The target is an SsgA family sporulation and cell division regulator from Streptomyces: MSSVSALIVVRLDATTGQVPLLARFSYDSGAPYEVQAAFFDGPSVLARWHFDRQMLAEGLHRPVGEGDVAFRPRQGSGAGELRVDLRGGCSGPHGQAVLFVEARALAAFLEQTYTVVRAGDEFLDLDKLLEEFLAR

The starting design is an antibody Fv: VH: QVQLQESGPGLVKPSQTLSLTCSFSGFSLSTRDVGVGWIRQPSGKGLEWLAHIWWDDEKWYNPSLKSRLTISKDTSKNQVSLKITSVTAADTAVYFCAHLEVLSGKFDYWGQGTLVTVSS VL: DIQMTQSTSSLSASVGDRVTITCRASQSINKFLNWYQQKPGKAVKLLIYYTSKLQSGVPSRFSGSGSGTDYTLTISSLQQEDFATYFCQQVYSQRLTFGQGTKLEIK

Computed backbone of the complex, before any changes:
């Protein structure tokens, strides 16, 4: 079982301006389709989100999104960024939150995740879970 | 009915700034997931994307021209503008603006184009 | 940046012919490819988006296919009004690029 994590400073688009947050992005070969992100306000975890790894990677290039999460790239604010729209009423004053993540840092993290489980090989880890289940 | 019309100076001297305006009707940049793009075509050549702007003011520029391009919108006037600084003969082309569906990336309605010639 | 190559710059064909125009990307673009038609003195027209989806008002004789790096536009029975230049465009990236164009002429 292999895992990758990275600490990335993200910017929350709040009503008073953009607020820096520390985010831990994590990937585990035991859950090969998803990336976890934990967002911190100082020592406290503010929120945890699960993102589809492929949608996150695609969002670096073009707009993608379904349901509660949308990703799209940005160019015009200097260094490339990923915009993340979070919907659903569990964050922000209107049930929405907007985050900006530095594209190079996120791409480097995702590249590491693809060395652990290559794109298209995600279902192979499901076979490992079935083997573990059947060995019980 | 969606319509777009380009307007520009026709003739520009080298080193000057080229200013173009796209005026449109049948849609608004107050509408989510809508944008406007600029594309040019030198005589007898292919299409080159220059820039686009989204309803929420997000902007994208062609990297080969990025330092020379500025795109902006005036939502209340249904207009999008493009400026190209320090023009040369290589900037002589027909310039088009087009409606952009942001999520699909398609340019589904185009203006007729306006010719800009850079000549001394 | 993603380069789009239309290897054939000009084709000659007759009314009623089946015509295929090809487009190749320098990397996989996951079917995020559009086709446009341009006639002299007229606005550029979107034909097909996302490889194979027909834009509203476009005749069903137009079709598209492909995956990865290789894409095609097919006109099943060529009509007089179809003589034009055809461009592919990738929309996988927000740094949009067009193919060089393929001019379809009367034989």
């Amino acid at each position: 079982m292999s895992s990758v994590s990275a600490l990335i400073v993200v910017r929350l688009d709040a009503t008073t301006g953009q607020v820096p947050l520390l985010a831990r992005f994590s990937y585990d070969s035991g859950a090969p389709y998803e990336v976890q992100a934990a967002f911190f306000d100082g020592p406290s975890v503010l929120a945890r989100w699960h993102f589809d790894r492929q949608m996150l990677a695609e969002g670096l290039h073009r707009p993608v999104g379904e349901g509660d999460v949308a990703f799209r790239p940005r160019q015009g604010s200097g260094a490339g960024e990923l915009r993340v729209d979070l919907r659903g009423g569990c964050s922000g004053p209107h049930g929405q939150a907007v985050l900006f993540v530095e594209a190079r840092a996120l791409a480097a993290f995702l590249e590491q995740t693809y060395t652990v489980v290559r794109a298209g090989d995600e279902f192979l880890d499901l076979d490992k879970l079935l083997e573990e289940f059947l060995a019980r | 009915q969606v319509q777009l019309q380009e307007s520009g100076p026709g003739l520009v001297k080298p080193s000057q700034t080229l200013s173009l305006t796209c005026s449109f009707s049948g849609f608004s940049l107050s509408t989510r997931d809508v944008g406007v793009g600029w594309i040019r075509q030198p005589s007898g050549k292919g299409l080159e994307w220059l820039a686009h702007i989204w309803w929420d003011d997000e902007k994208w520029y062609n990297p080969s021209l990025k330092s020379r391009l500025t795109i902006s919108k005036d939502t209340s006037k249904n207009q999008v503008s493009l400026k190209i600084t320090s023009v040369t003969a290589a900037d002589t082309a027909v310039y088009f603006c087009a409606h952009l569906e942001v999520l699909s990336g398609k340019f589904d309605y185009w203006g007729q184009g306006t010719l800009v010639t850079v000549s001394s | 940046d993603i380069q789009m190559t239309q290897s054939t710059s000009s084709l000659s064909a007759s009314v009623g012919d089946r015509v295929t125009i090809t487009c190749r990307a320098s990397q996989s673009i996951n079917k995020f490819l559009n086709w446009y038609q341009q006639k002299p003195g007229k606005a550029v027209k979107l034909l097909i988006y996302y490889t194979s989806k027909l834009q509203s008002g476009v005749p069903s004789r137009f079709s598209g296919s492909g995956s990865g790096t290789d894409y095609t536009l097919t006109i099943s029975s060529l009509q007089q009004e179809d003589f034009a230049t055809y461009f592919c465009q990738q929309v996988y990236s927000q740094r949009l690029t067009f193919g060089q164009g393929t001019k379809l002429e009367i034989k």

The target site comprises Gln54, Glu58 and His61 in helical structure, Val64, Gly65, Ala70, Arg72, Pro73, Arg83, Asp85 and Phe100 in strands, and Arg62, Pro63, Arg74, Gln75 and Arg87 in loops. Numbering runs sequentially along each chain and follows no antibody scheme. All structures and effects on binding here are computed predictions, not laboratory measurements.

## Mutant 1

Problem: What happens on changing light-chain phenylalanine 32 to methionine and glutamine 94 to serine?

Solution: The mutant is predicted to bind better and becomes the best design so far. The starting design could not be placed reliably on the target. Now light-chain Met32 rests against target Arg62, and light-chain Ser94 forms a backbone-to-backbone hydrogen bond with target His61. Either change could be responsible.

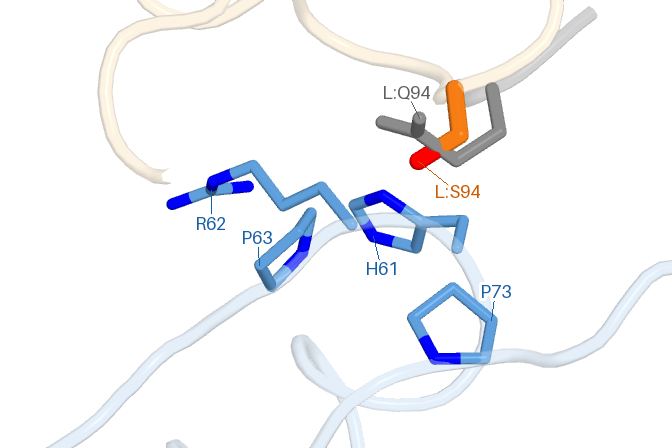
Light-chain glutamine 94 to serine near target His61 and Pro73, with the old side chain gray, the new one orange and target residues blue. In every panel, a dashed line is a polar contact in that particular model; the description keeps to bonds found in a majority of the models.

## Mutant 2

Problem: Building on that, what about light-chain methionine 32 to tyrosine and serine 93 to tyrosine?

Solution: The pair is predicted to improve binding and is kept. Light-chain Tyr32 retains the contact with target Arg62 and adds packing and a hydrogen bond with target Glu58, a natural partner for a hydroxyl. Light-chain Tyr93 lies against target His61, which serine only grazed. This mutant cannot separate their contributions.

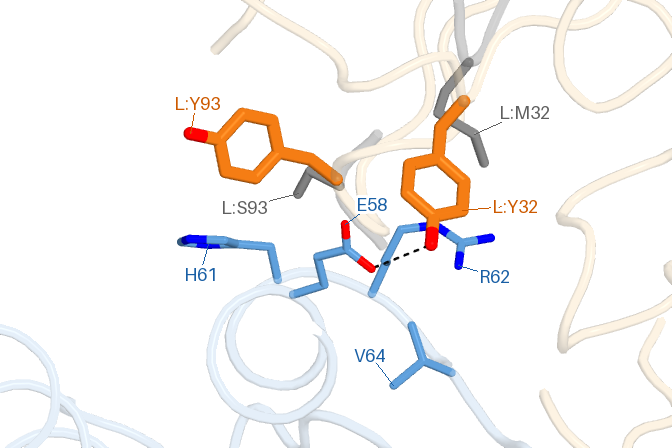
Light-chain methionine 32 and serine 93, each to tyrosine, near target Glu58, His61 and Arg62.

## Mutant 3

Problem: How does heavy-chain leucine 103 to phenylalanine fare?

Solution: It is predicted to be helpful and carries forward. The backbone hydrogen bond to target Arg62 remains, while packing extends from target Pro63 and Val64 to Gly65, Ala70 and Arg72. The broader ring probably covers this largely nonpolar patch more fully.

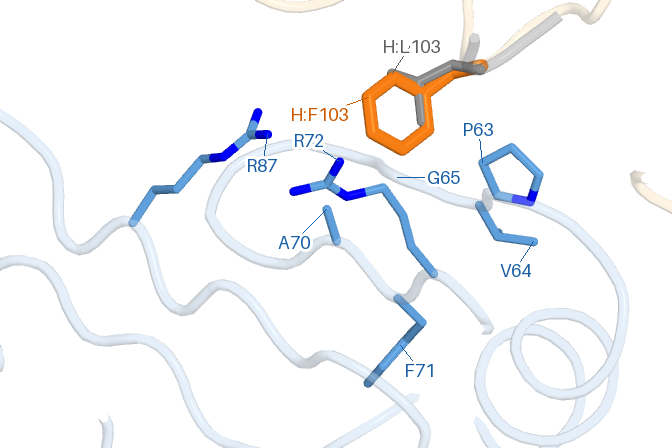
Heavy-chain leucine 103 to phenylalanine near target Pro63, Val64, Gly65, Ala70 and Arg72.

## Mutant 4

Problem: What follows from changing heavy-chain aspartate 56 to tyrosine?

Solution: This mutant is predicted to bind worse, so aspartate stays. Salt bridges with target Arg72 and Arg83 give way to packing against Arg72 alone. A neutral ring seems a poor substitute for a negative charge between two arginines.

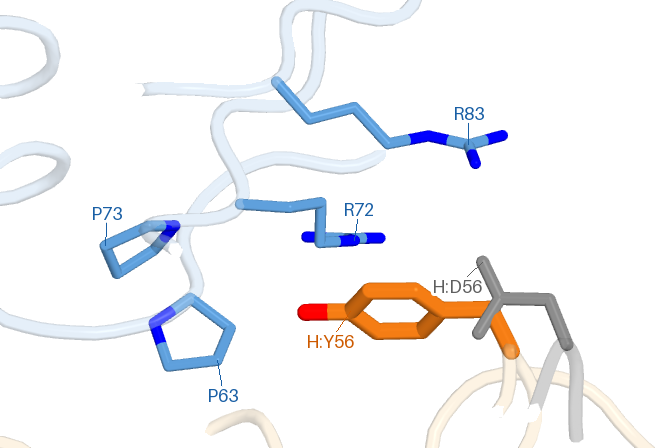
Heavy-chain aspartate 56 to tyrosine near target Arg72 and Arg83.

## Mutant 5

Problem: What does heavy-chain tyrosine 61 to serine do?

Solution: It is predicted to improve binding and is adopted. Both residues hydrogen-bond to target Gln75 through their backbone, so the direct contact does not explain the gain. Neighbours may benefit: heavy-chain Trp60 gains a hydrogen bond to the backbone of target Pro73, and heavy-chain Glu58 settles against target Arg83.

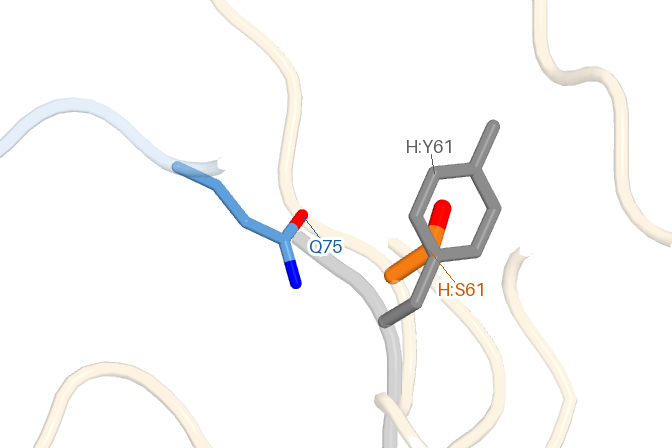
Heavy-chain tyrosine 61 to serine near target Gln75.

## Mutant 6

Problem: And heavy-chain tryptophan 54 to tyrosine?

Solution: The change is predicted to be harmless but no improvement, and is not kept. Tyrosine still meets target Arg72 but loses target Pro63, suggesting that the latter contact matters little.

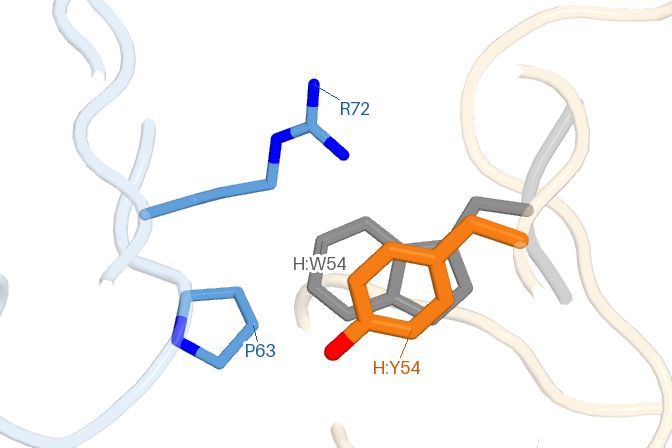
Heavy-chain tryptophan 54 to tyrosine near target Pro63 and Arg72.

## Mutant 7

Problem: What is the effect of light-chain serine 94 to tyrosine?

Solution: It is predicted to impair binding, and serine remains. Tyrosine keeps the backbone pairing with target His61 and reaches target Pro73 and Gln75, but loses serine's additional hydrogen bond to the His61 backbone. Heavy-chain Trp60 also loses its packing against target Arg74 and Gln75, perhaps crowded by the new ring.

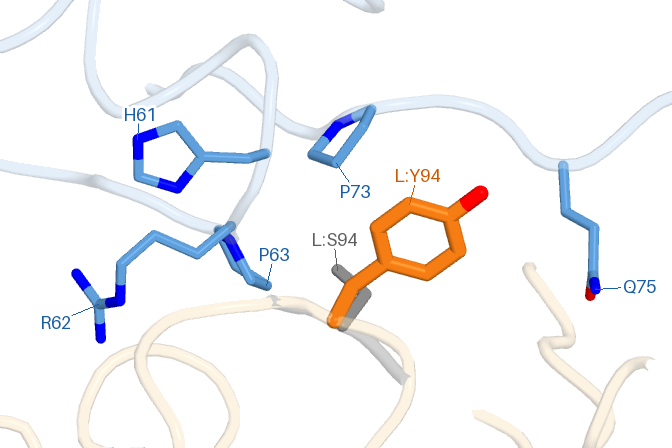
Light-chain serine 94 to tyrosine near target His61, Pro73 and Gln75.

## Mutant 8

Problem: How about heavy-chain serine 104 to aspartate?

Solution: The mutant is predicted to bind about equally well and is set aside. Both residues merely brush target Arg62, and the added charge forms no salt bridge.

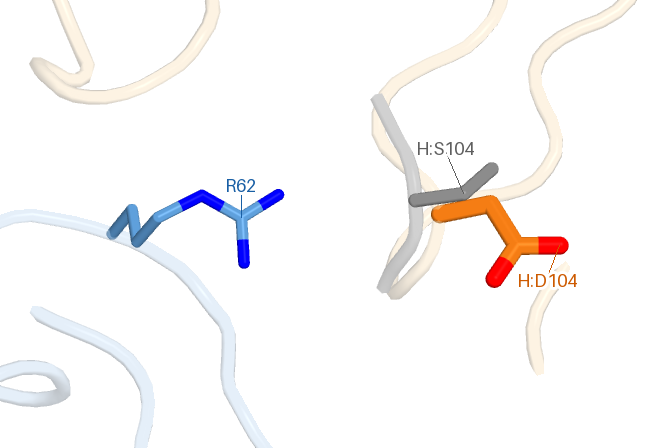
Heavy-chain serine 104 to aspartate near target Arg62.

## Mutant 9

Problem: What comes of heavy-chain tryptophan 60 to threonine?

Solution: It is predicted to be very harmful and is rejected. Tryptophan spans target Pro73, Arg74 and Gln75 and hydrogen-bonds to the Pro73 backbone. Threonine scarcely reaches Gln75 and appears too short for either job.

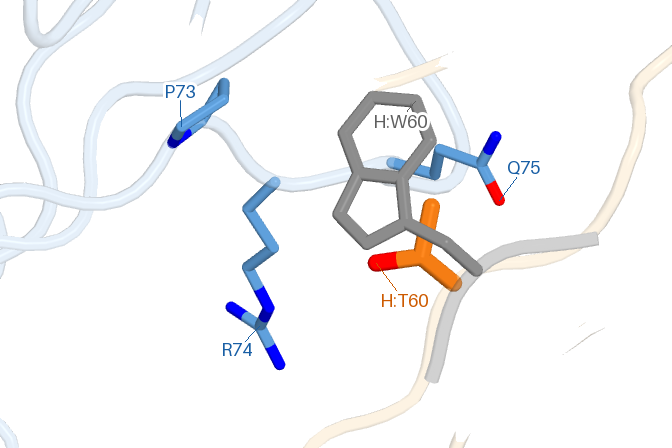
Heavy-chain tryptophan 60 to threonine near target Pro73, Arg74 and Gln75.

## Mutant 10

Problem: What if heavy-chain tryptophan 60 to valine accompanies light-chain tyrosine 32 to aspartate?

Solution: This mutant is predicted to bind far worse and is dropped. No reliable binding arrangement emerges. Both aromatic side chains are gone, and aspartate might repel target Glu58, but the blame cannot be apportioned.

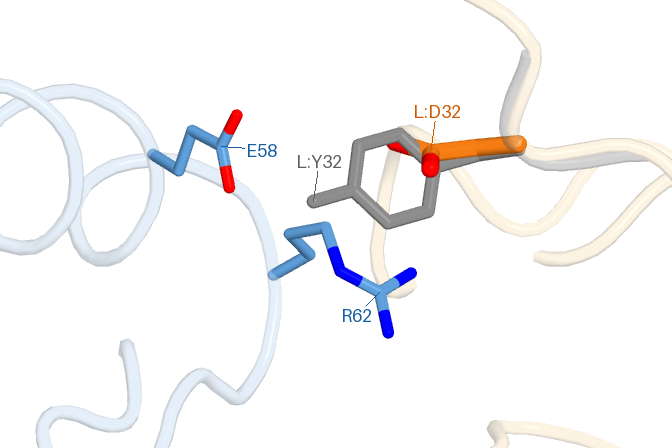
Light-chain tyrosine 32 to aspartate, overlaid on the earlier pose near target Glu58 and Arg62.

## Mutant 11

Problem: How does light-chain tyrosine 92 to glycine turn out?

Solution: It is predicted to impair binding greatly, so tyrosine stays. Tyrosine packs against target His61 and hydrogen-bonds to it through both side chain and backbone. Glycine hardly touches target His61 or Arg62, and new backbone hydrogen bonds from its neighbours apparently cannot compensate.

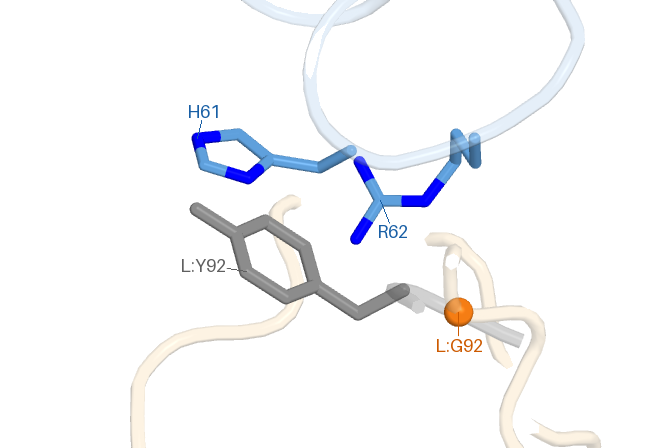
Light-chain tyrosine 92 to glycine near target His61 and Arg62.

## Mutant 12

Problem: What about heavy-chain aspartate 56 to serine with light-chain tyrosine 93 to phenylalanine?

Solution: Much worse binding is predicted, and neither change is kept. Heavy-chain Ser56 offers a hydrogen bond to target Arg72 in place of the salt bridges, and the antibody shifts position. Light-chain Phe93 still lies against target His61, making the lost charge the likelier, though unproven, cause.

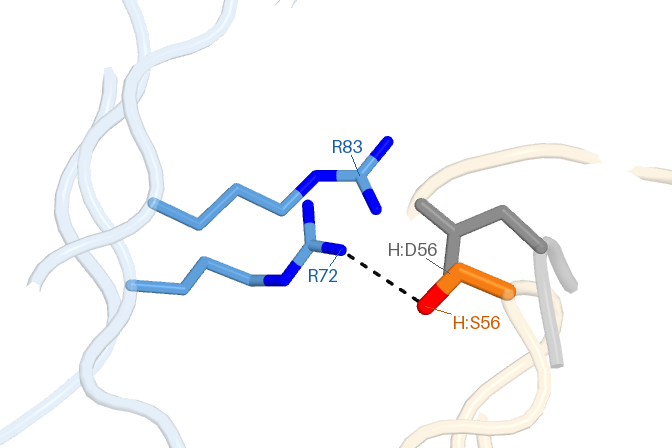
Heavy-chain aspartate 56 to serine near target Arg72 and Arg83.

## Mutant 13

Problem: What happens on returning light-chain tyrosine 93 to serine?

Solution: The mutant is predicted to bind better and becomes the best design so far. The contacts do not explain why: serine only grazes target His61, and heavy-chain Trp54 and Phe103 lose some packing. The result does suggest that light-chain Tyr32 drove the gain in mutant 2.

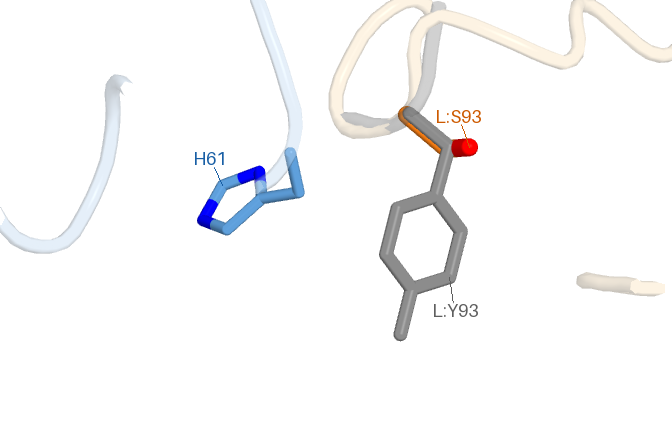
Light-chain tyrosine 93 to serine near target His61.

## Mutant 14

Problem: How do heavy-chain aspartate 33 to glutamine and light-chain asparagine 30 to lysine fare together?

Solution: They are predicted to be very harmful and are discarded. Heavy-chain Asp33 formed a salt bridge with target Arg87, and light-chain Asn30 hydrogen-bonded to target Glu58. The mutant cannot be placed with confidence, and either change could be the cause.

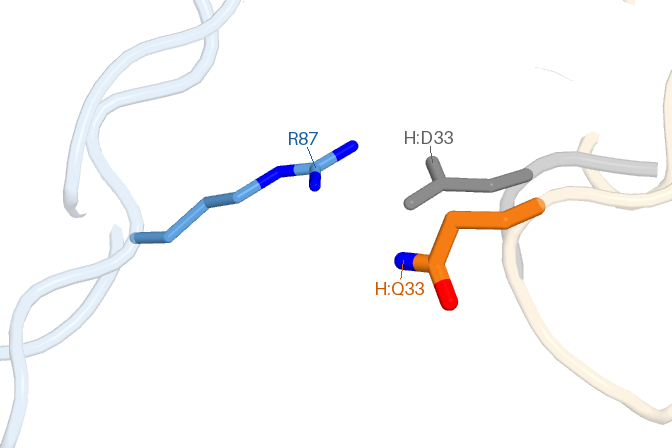
Heavy-chain aspartate 33 to glutamine, overlaid on the earlier pose near target Arg87.

## Mutant 15

Problem: What does heavy-chain aspartate 56 to lysine do?

Solution: It is predicted to impair binding severely and is rejected. The model finds no dependable pose, plausibly because lysine brings a positive charge to target Arg72 and Arg83. Every replacement tried here removes the negative charge, and every such mutant fares worse.

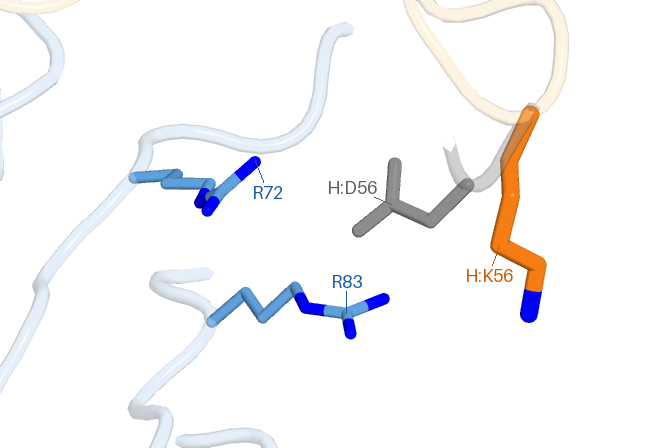
Heavy-chain aspartate 56 to lysine near target Arg72 and Arg83.

## Mutant 16

Problem: What results from heavy-chain phenylalanine 103 to tyrosine with light-chain serine 93 to isoleucine?

Solution: The mutant is predicted to bind far worse and is not kept. Heavy-chain Tyr103 preserves phenylalanine's contacts, and light-chain Ile93 packs against target His61, so these contacts leave the drop unexplained. A hydroxyl on a nonpolar patch, or bulk at light-chain position 93, may be costly.

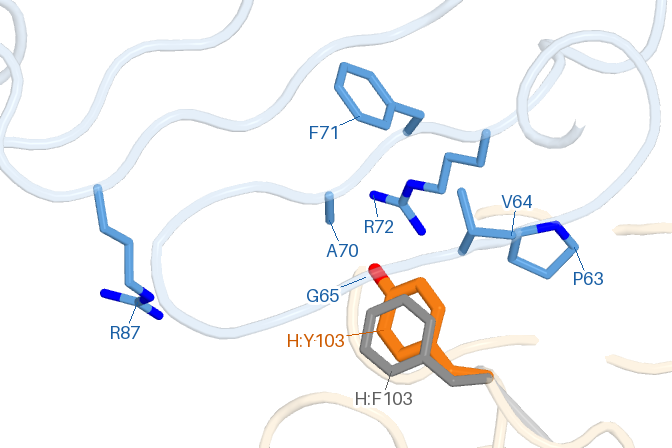
Heavy-chain phenylalanine 103 to tyrosine near target Pro63, Val64, Gly65 and Ala70.

## The resulting design

Mutant 13 is the best overall and is predicted to bind far better than the start, with a confidently modelled interface. It carries heavy-chain tyrosine 61 to serine and leucine 103 to phenylalanine, plus light-chain phenylalanine 32 to tyrosine and glutamine 94 to serine.

Its sequence is: VH: QVQLQESGPGLVKPSQTLSLTCSFSGFSLSTRDVGVGWIRQPSGKGLEWLAHIWWDDEKWSNPSLKSRLTISKDTSKNQVSLKITSVTAADTAVYFCAHLEVFSGKFDYWGQGTLVTVSS VL: DIQMTQSTSSLSASVGDRVTITCRASQSINKYLNWYQQKPGKAVKLLIYYTSKLQSGVPSRFSGSGSGTDYTLTISSLQQEDFATYFCQQVYSSRLTFGQGTKLEIK

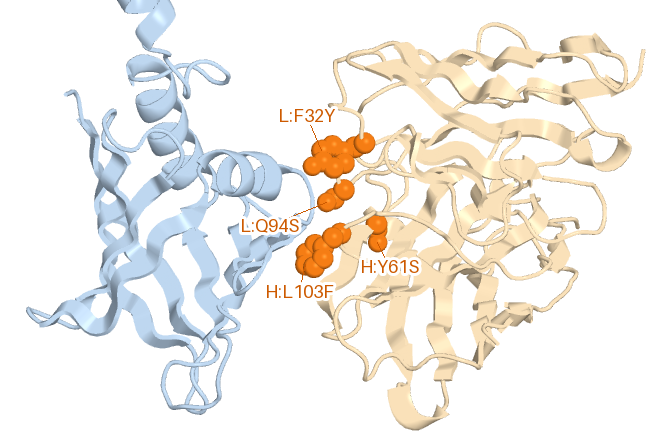
The whole final complex, with the target pale blue, the binder pale orange and side chains that differ from the start as orange spheres.

## What this target wants

The predictions favor acidic residues facing the target's arginines, most clearly heavy-chain Asp56 at target Arg72 and Arg83. Heavy-chain Asp33 and Glu58 add salt bridges, though neither is tested alone.

They also favor aromatic side chains at particular positions: heavy-chain Trp60 along target Pro73 to Gln75, heavy-chain Phe103 on the patch around target Val64, light-chain Tyr92 at target His61, and probably light-chain Tyr32 at target Glu58 and Arg62. Serine is preferred to tyrosine at heavy-chain position 61 and light-chain positions 93 and 94.

The predictions argue against removing or reversing the charge at heavy-chain position 56, shrinking heavy-chain Trp60 or light-chain Tyr92, and adding bulk merely because it touches more of the target.